Tuning a nanobody against a DsrE family protein

The starting design is a 121-residue nanobody that sits against a DsrE family protein from a Nitrospirota bacterium, using all three CDR loops and part of its framework. Every structure and binding call here comes from prediction, and none has been measured. Residues are numbered sequentially along each chain, not by an antibody scheme.

The target, possibly one domain of a larger protein: MSKTIAILLSTTPYSFENTHTAAKIAEAALSKGHEVTIFASGDGVHNFTKGQKAKGIPNASDVFSKLIEKGLSVELCGTCLVFRGIKEDTQLDGANPSTLKKLFEITKKSDVFINLGI

The starting nanobody: QVQLVESGGRLVQTGGSLRLSCAASGDTLRIIVMGWFRQAPGKEREFVAAIFWSSGDTYYADSVAGRFTISRDNAKNTVALQMNSLKPEDTAIYYCAAIVQDGRRGASNYWGQGTQVTVSS

Here is the predicted structure of the unmutated complex.
């Protein structure tokens, strides 16, 4: 049975393991035919910007870009983007500016909700 | 089994101030987000303000930014919405809302009954 999995991601890439955890959960769930949505809030929006160059560890933007191609839905808190000066043209293709109202809707529709924050 | 109870809605004049309060109760509460939505007659429910429980980060709709302030009391599981410089356009039923994690790998939305705010000219 296909399930709907929601992940709330609120931490930066490279400073916390939550990015890796989110990616591994999303990859496994997508491979099993589940629907996966990541809602990025606060500093979590940084996981979805173009042009990141990580050394010695996987590049977060490349990892998520590949998952989006496999069907990952990504919702980015729009207020969080504005507060951080993140422009539309620097966001990953397929990541959508979104709202806290959408987070409530995602929560209601999800079968599993995983909160990855501090 | 989470209940949200709002209070403080009333009639105020344009330019006035009002403070709404909302208390969450229930067993083993793990609040993720708590805040306020509002619904004017004939319109869809819209986001007003919210606070993320663990970080304290606050978020406001553009229409209220700079005029409204959300605050929380973690010990009492309450949020308050201080509404200043009220306009007739702020007239609505204000609903307390929360996302609460229920001890399992899940979360649910909870909504209060609503409290009426009316801003007169």
């Amino acid at each position: 049975m296909s399930k709907t999995i929601a992940i709330l991601l609120s931490t930066t890439p490279y400073s916390f393991e939550n990015t890796h955890t989110a990616a591994k959960i999303a990859e496994a769930a997508l491979s099993k035919g589940h629907e996966v949505t990541i809602f990025a809030s606060g500093d979590g929006v940084h996981n979805f910007t173009k042009g990141q160059k990580a050394k010695g560890i996987p590049n977060a933007s490349d990892v998520f870009s590949k998952l989006i191609e496999k069907g990952l839905s990504v919702e980015l808190c729009g207020t969080c983007l504005v507060f951080r000066g993140i422009k539309e043209d620097t966001q990953l293709d397929g990541a959508n500016p979104s709202t806290l109202k959408k987070l409530f809707e995602i929560t209601k529709k999800s079968d599993v909700f995983i909160n990855l924050g501090i | 089994q989470v209940q949200l109870v709002e209070s403080g809605g009333r009639l105020v004049q344009t330019g006035g101030s009002l403070r709404l309060s909302c208390a969450a109760s229930g067993d083993t509460l793990r609040i993720i987000v708590m805040g306020w939505f509002r619904q004017a007659p004939g319109k869809e429910r819209e986001f007003v303000a919210a606070i993320f429980w663990s970080s304290g980060d606050t978020y406001y709709a553009d229409s209220v930014a700079g005029r409204f302030t959300i605050s929380r009391d973690n010990a009492k599981n309450t949020v308050a919405l201080q509404m200043n410089s009220l306009k007739p356009e702020d007239t609505a039923i204000y609903y307390c809302a929360a996302i609460v994690q229920d001890g399992r790998r899940g979360a649910s939305n909870y909504w209060g009954q609503g409290t009426q705010v009316t801003v007169s000219s």

The binder's Val33, Phe37, Ala97, Ile99 and Asn109 gather around Phe104 on a target helix. In CDR2, Phe52 and Tyr59 cover target Leu100, with the tyrosine also reaching target Cys77, Thr79 and Cys80. The binder's Ile32, Arg105 and Ala107 meet Phe113 on a target strand. Each trial mutates the parent, meaning the best design so far.

Would I regret ordering F52M+R105L? No, predicted binding improves. In CDR2, Phe52 rests against target Ser41, Leu100 and Leu103, which the methionine only grazes. In CDR3, leucine keeps arginine's backbone hydrogen bond to target Phe113, and the binder's Gly106 adds another. Leucine may suit this hydrophobic strand better than a charged residue, but the two mutations share the credit. Both are carried forward.

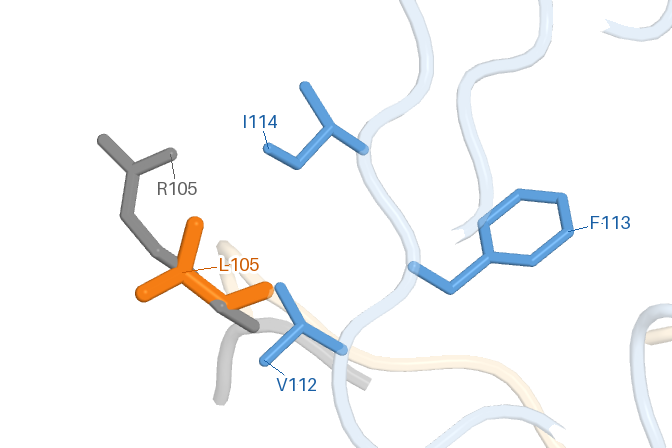
R105L beside target Val112, Phe113 and Ile114, with the old side chain gray, the new one orange and target residues blue. Throughout, dashed lines are the polar contacts of just the one model drawn; the text counts only contacts that most of the models share.

Is A97Y likely to make the binder stickier? No, it is predicted to be far less sticky. Ala97 in CDR3 lies against target Phe104, and with tyrosine there the complex cannot be modelled with confidence. My inference is that the space is too small for a ring. The parent stays.

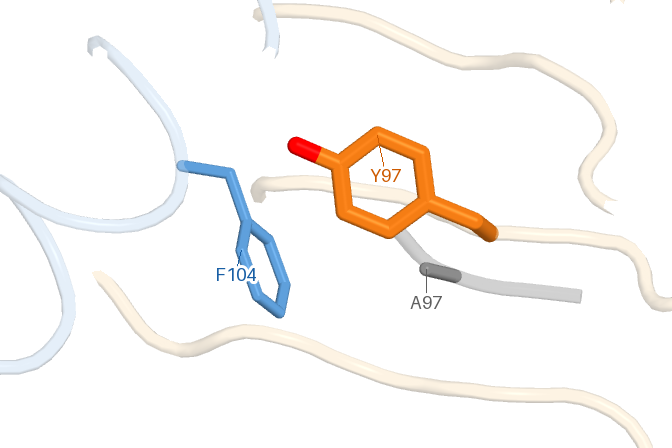
A97Y beside target Phe104.

Should D57S+A98P keep, gain or lose binding? It is expected to lose binding. Position 57 in CDR2 trades a faint touch on target Gly42 and Arg84 for one on Leu100, while position 98 in CDR3 brushes target Phe104 before and after. The pose shifts: the binder's Ile32 and Ile99 pick up contacts on the target strand, but Ala97 leaves target Phe104, Tyr59 leaves target Cys77, and Gly106 loses its hydrogen bond. Proline may distort the base of CDR3, though the serine could also contribute. Neither is kept.

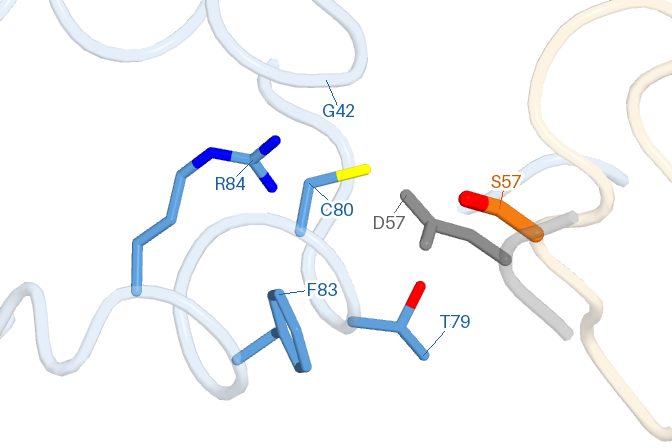
D57S with target Gly42, Thr79, Cys80, Phe83 and Arg84.

Does I32A+Y59V favour or disfavour binding? The prediction strongly disfavours it. Shrinking Ile32 in CDR1 removes its contact with target Phe113, and Val59 in CDR2 keeps target Thr79 and Leu100 but lets go of Cys77. The binder's Gln101 now packs on target Phe113 and bonds to its backbone, while Gly106 loses its own bond there. Thinner packing at two sites is a plausible cause, and the pair is dropped.

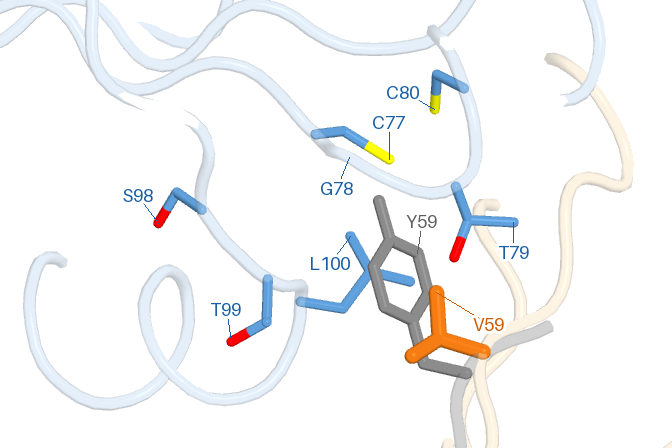
Y59V with target Cys77, Thr79, Cys80 and Leu100.

Is D57F+R104P an order I'd regret? No, modelled binding gets better. Asp57 hardly reaches the target, whereas phenylalanine settles against target Gly42, Cys80, Phe83 and Arg84. In CDR3, Arg104 skims target Phe113, and proline skims both Phe113 and Ile114. A ring covering a largely nonpolar patch is the visible change, but proline may also help by stiffening the loop. This becomes the parent.

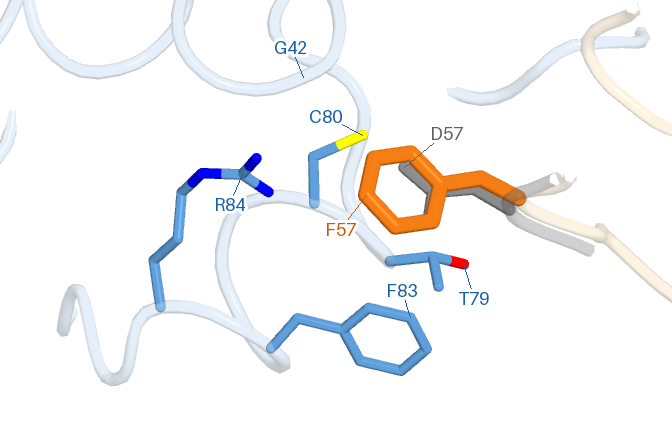
D57F with target Gly42, Thr79, Cys80, Phe83 and Arg84.

Will G106Y+N109H make the binder stickier? No, predicted binding is about the same. Tyr106 gives up glycine's backbone bond to target Phe113, though the binder's Gln101 moves against that residue. At the end of CDR3, Asn109 bonds to the backbone of target Phe104, while histidine bonds to target Thr107 and leans on Phe104 and Lys108. Gains and losses appear to cancel, so the parent stands.

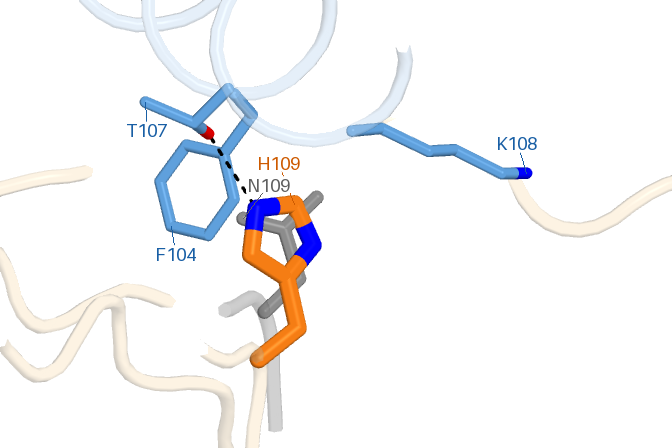
N109H with target Phe104, Thr107 and Lys108.

What is A107I expected to do to binding? It is expected to lose a great deal. Ala107 in CDR3 sits on target Phe113, and isoleucine keeps that contact and adds target Thr107. However, the neighbouring Gly106 loses its backbone bond to the target strand. The bulkier side chain probably pushes the loop out of place, so more contact need not mean a better fit. Alanine stays.

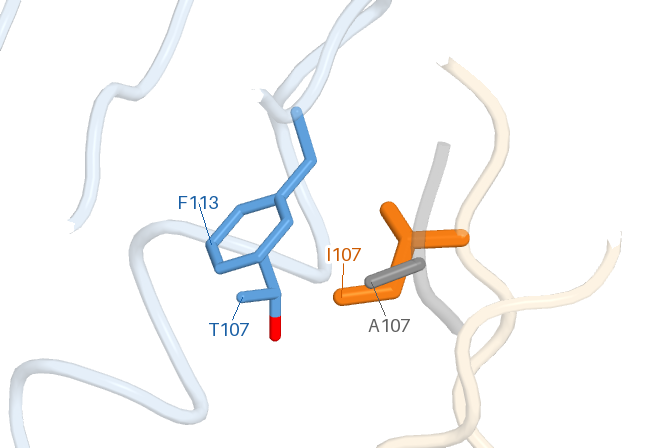
A107I with target Thr107 and Phe113.

Does Y59D work for or against binding? It works in favour of predicted binding. In the parent, Tyr59 lies against target Thr99 and Leu100. Aspartate keeps both contacts and adds hydrogen bonds to target Thr79 and the backbone of Leu100. That backbone is near the start of a helix, where exposed amide groups often welcome a carboxylate, which may explain the gain. The binder's Phe57 also moves off target Phe83 and onto Cys77 and Leu100, while Gln101 loses a bond to target Asn115. Asp59 joins the parent.

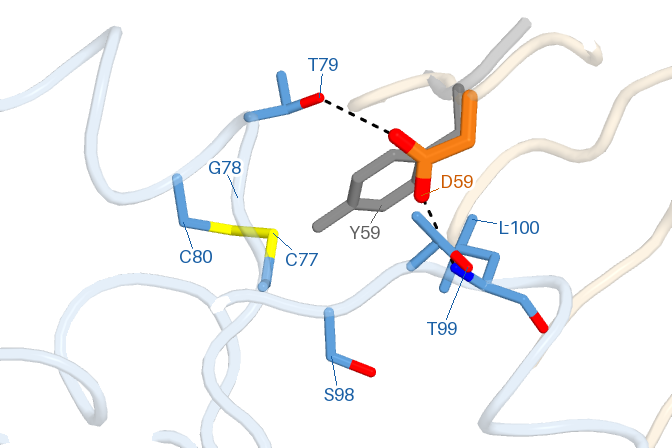
Y59D with target Cys77, Thr79, Cys80, Thr99 and Leu100.

Would I be sorry to have ordered S108G? Not really, as computed binding is essentially unchanged. Serine and glycine at this CDR3 position both just graze target Thr107, so the hydroxyl seems to contribute little. The parent keeps its serine.

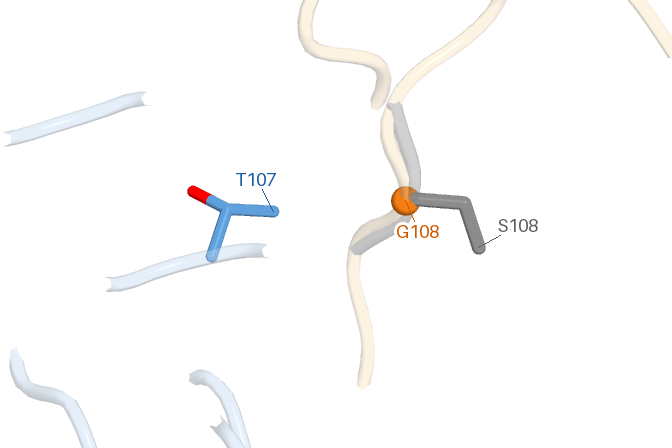
S108G beside target Thr107.

Is F57E+N109L likely to stick better? No, it is predicted to stick far less well. Glu57 forms a salt bridge with target Arg84 and still meets Thr79 and Cys80, but loses the ring's contacts with Cys77 and Leu100. Leu109 rests on target Phe104 without asparagine's hydrogen bond to its backbone. The binder's Val33 and Leu105 also lose some packing. The salt bridge and a regained bond from binder Gln101 to target Asn115 apparently cannot make up for all this, and the pair is discarded.

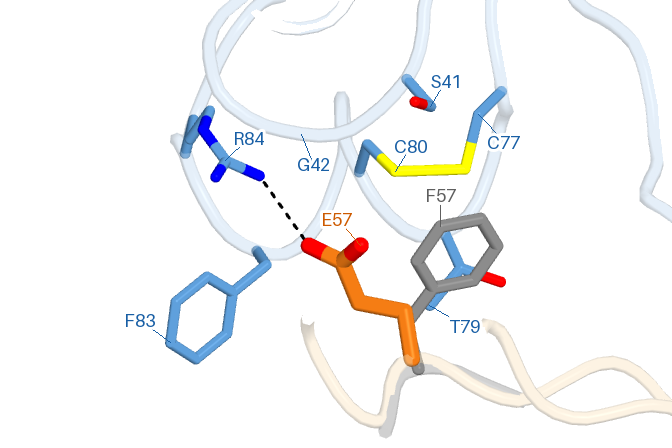
F57E with target Cys77, Thr79, Cys80, Phe83 and Arg84.

Does I32L+V33S keep, gain or lose binding? It is likely to keep it, according to the prediction. In CDR1, leucine covers target Phe113 as isoleucine does, while serine only brushes target Leu100 and Phe104, where valine sits snugly. Other binder residues surround both, which may be why the loss is tolerated. The parent is unchanged.

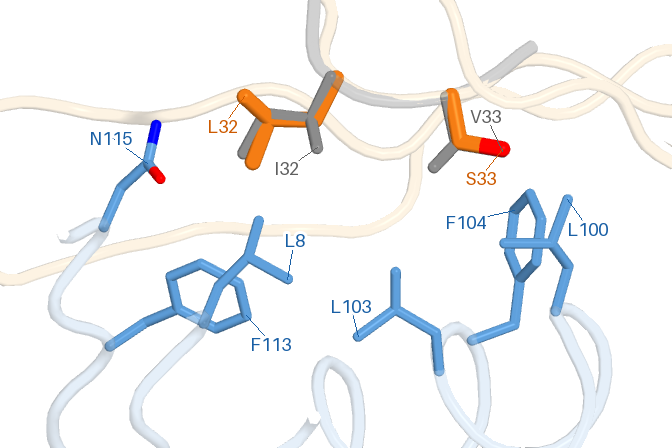
I32L+V33S with target Leu100, Phe104 and Phe113.

Does A50G+L105I help or hinder binding? It is predicted to do neither. Gly50 in CDR2 gives up most of alanine's contact with target Leu100, while framework Phe47 gains contacts with target Leu100 and Phe104, perhaps compensating. Ile105 loses leucine's contact with target Val112 but retains Ile114 and the backbone bond to Phe113. Neither mutation is adopted.

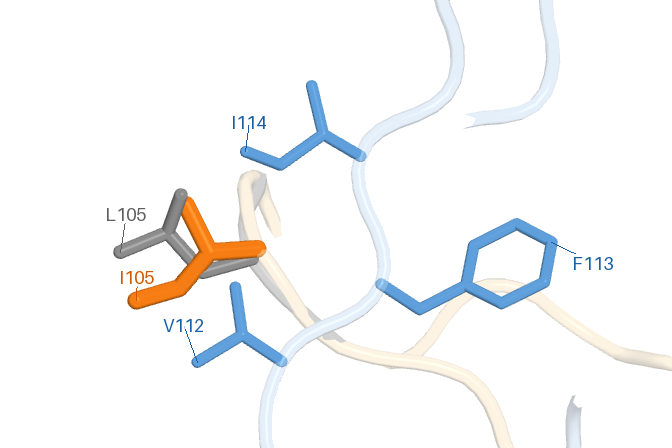
L105I with target Val112, Phe113 and Ile114.

Would ordering F57Y+A97G be a mistake? Not really, since modelled binding holds about level. Tyr57 exchanges phenylalanine's contacts with target Cys77, Thr79 and Leu100 for Gly42 and Phe83, keeps Cys80, and hydrogen bonds to Arg84. Gly97 largely lets go of target Phe104, but the binder's Trp111 now meets it. These look like even trades, and the parent remains.

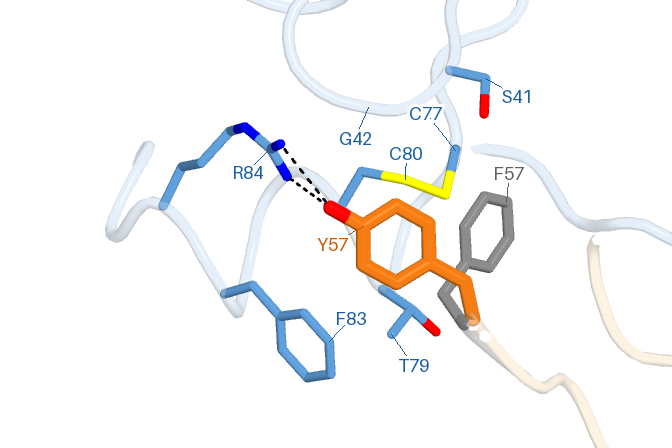
F57Y with target Gly42, Cys77, Thr79, Cys80, Phe83 and Arg84.

Should I51V+F57Y make the binder any stickier? No, predicted binding stays much the same. Position 51 in CDR2 scarcely reaches target Leu100 with either side chain. Tyr57 again lies on target Gly42, Cys80 and Phe83 and bonds to Arg84. Two similar results suggest that either ring serves here, and the parent keeps Ile51 and Phe57.

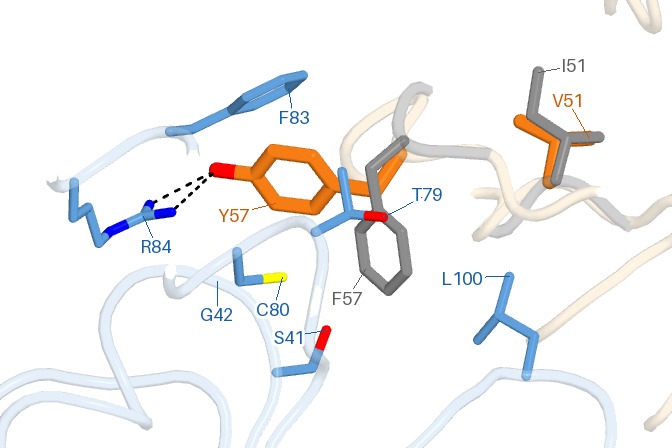
I51V+F57Y with target Gly42, Cys80, Phe83, Arg84 and Leu100.

Is I32F+A107F expected to gain or lose binding? It is expected to lose binding. Phe32 leaves target Phe113 for Leu8 and Leu103, while Phe107 keeps alanine's contact with target Phe113 and adds Leu8 and Asn115. Over in CDR2, Phe57 slides from target Cys77 and Leu100 to Phe83, and Thr58 loses its backbone bond to target Thr79. Two new rings in one area may lever the binder out of position. Neither is carried forward.

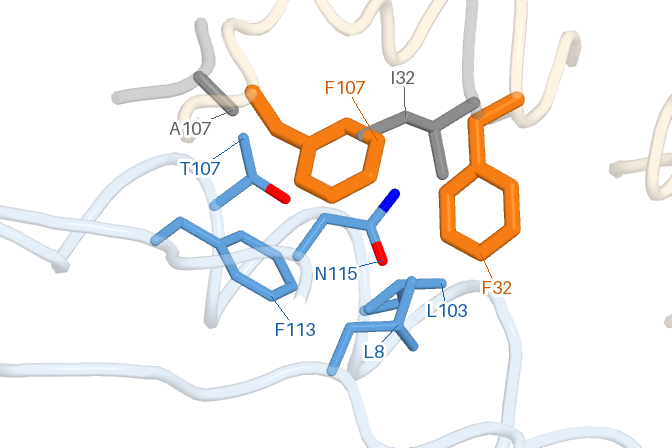
I32F+A107F with target Leu8, Leu103, Phe113 and Asn115.

Does D59E+N109G favour or disfavour binding? It heavily disfavours binding in the prediction. Glu59 reproduces aspartate's contacts, including the bonds to target Thr79 and Leu100. Gly109 loses asparagine's bond to target Phe104 and most of its contact with Thr107. The binder's Gln101 and Ala107 gain bonds to the target strand, but Ile32 and Leu105 lose packing there, and Thr58 loses its bond to target Thr79. Losing asparagine is the more obvious suspect, although the longer glutamate could also displace CDR2. The parent stays.

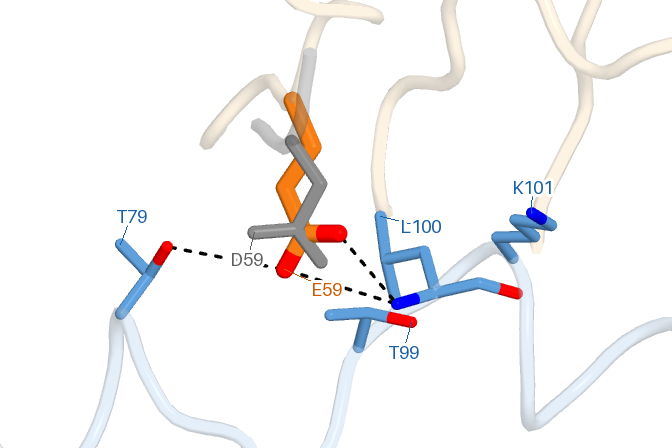
D59E with target Thr79, Thr99, Leu100 and Lys101.

The best design overall is therefore the one from the Y59D trial, carrying F52M+D57F+Y59D+R104P+R105L. It is predicted to bind far better than the start, with a confidently modelled interface.

Its sequence: QVQLVESGGRLVQTGGSLRLSCAASGDTLRIIVMGWFRQAPGKEREFVAAIMWSSGFTDYADSVAGRFTISRDNAKNTVALQMNSLKPEDTAIYYCAAIVQDGPLGASNYWGQGTQVTVSS

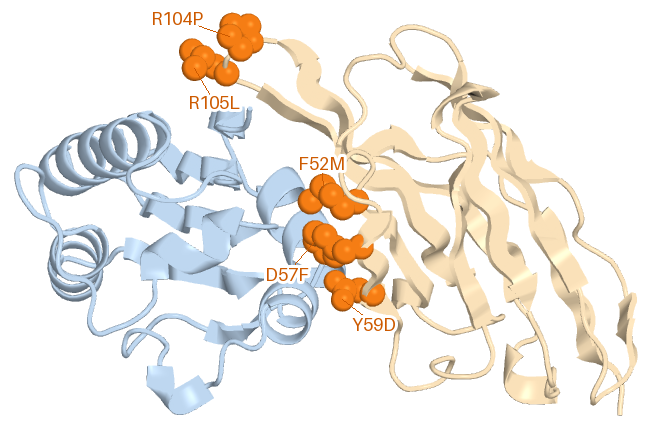
The whole final complex, with the target pale blue, the binder pale orange and the side chains that differ from the start as orange spheres.

What does this target want from a binder? The predictions favour nonpolar cover over its Leu100, Phe104 and Phe113, held in place by hydrogen bonds. In CDR2, that means an aromatic ring at 57 over target Cys80, and aspartate at 59 bonding to target Thr79 and the Leu100 backbone. Against the target strand, they favour leucine or isoleucine at binder positions 32 and 105, with the CDR3 backbone pairing to target Phe113. Along the target helix, the binder's Phe37 and Ile99 supply packing, and position 109 seems to want a hydrogen-bonding side chain such as asparagine or histidine. Met52 and Pro104 belong to improved variants, though neither is tested alone.

The clearest thing to avoid is bulk at binder positions 97 and 107, where a single enlargement causes a large predicted loss. Proline at 98, alanine or phenylalanine at 32, glutamate at 57, valine or glutamate at 59, and leucine or glycine at 109 also deserve caution, although each appears only in a losing pair. Binder positions 33, 50, 51 and 108 seem to tolerate smaller side chains, with no predicted gain.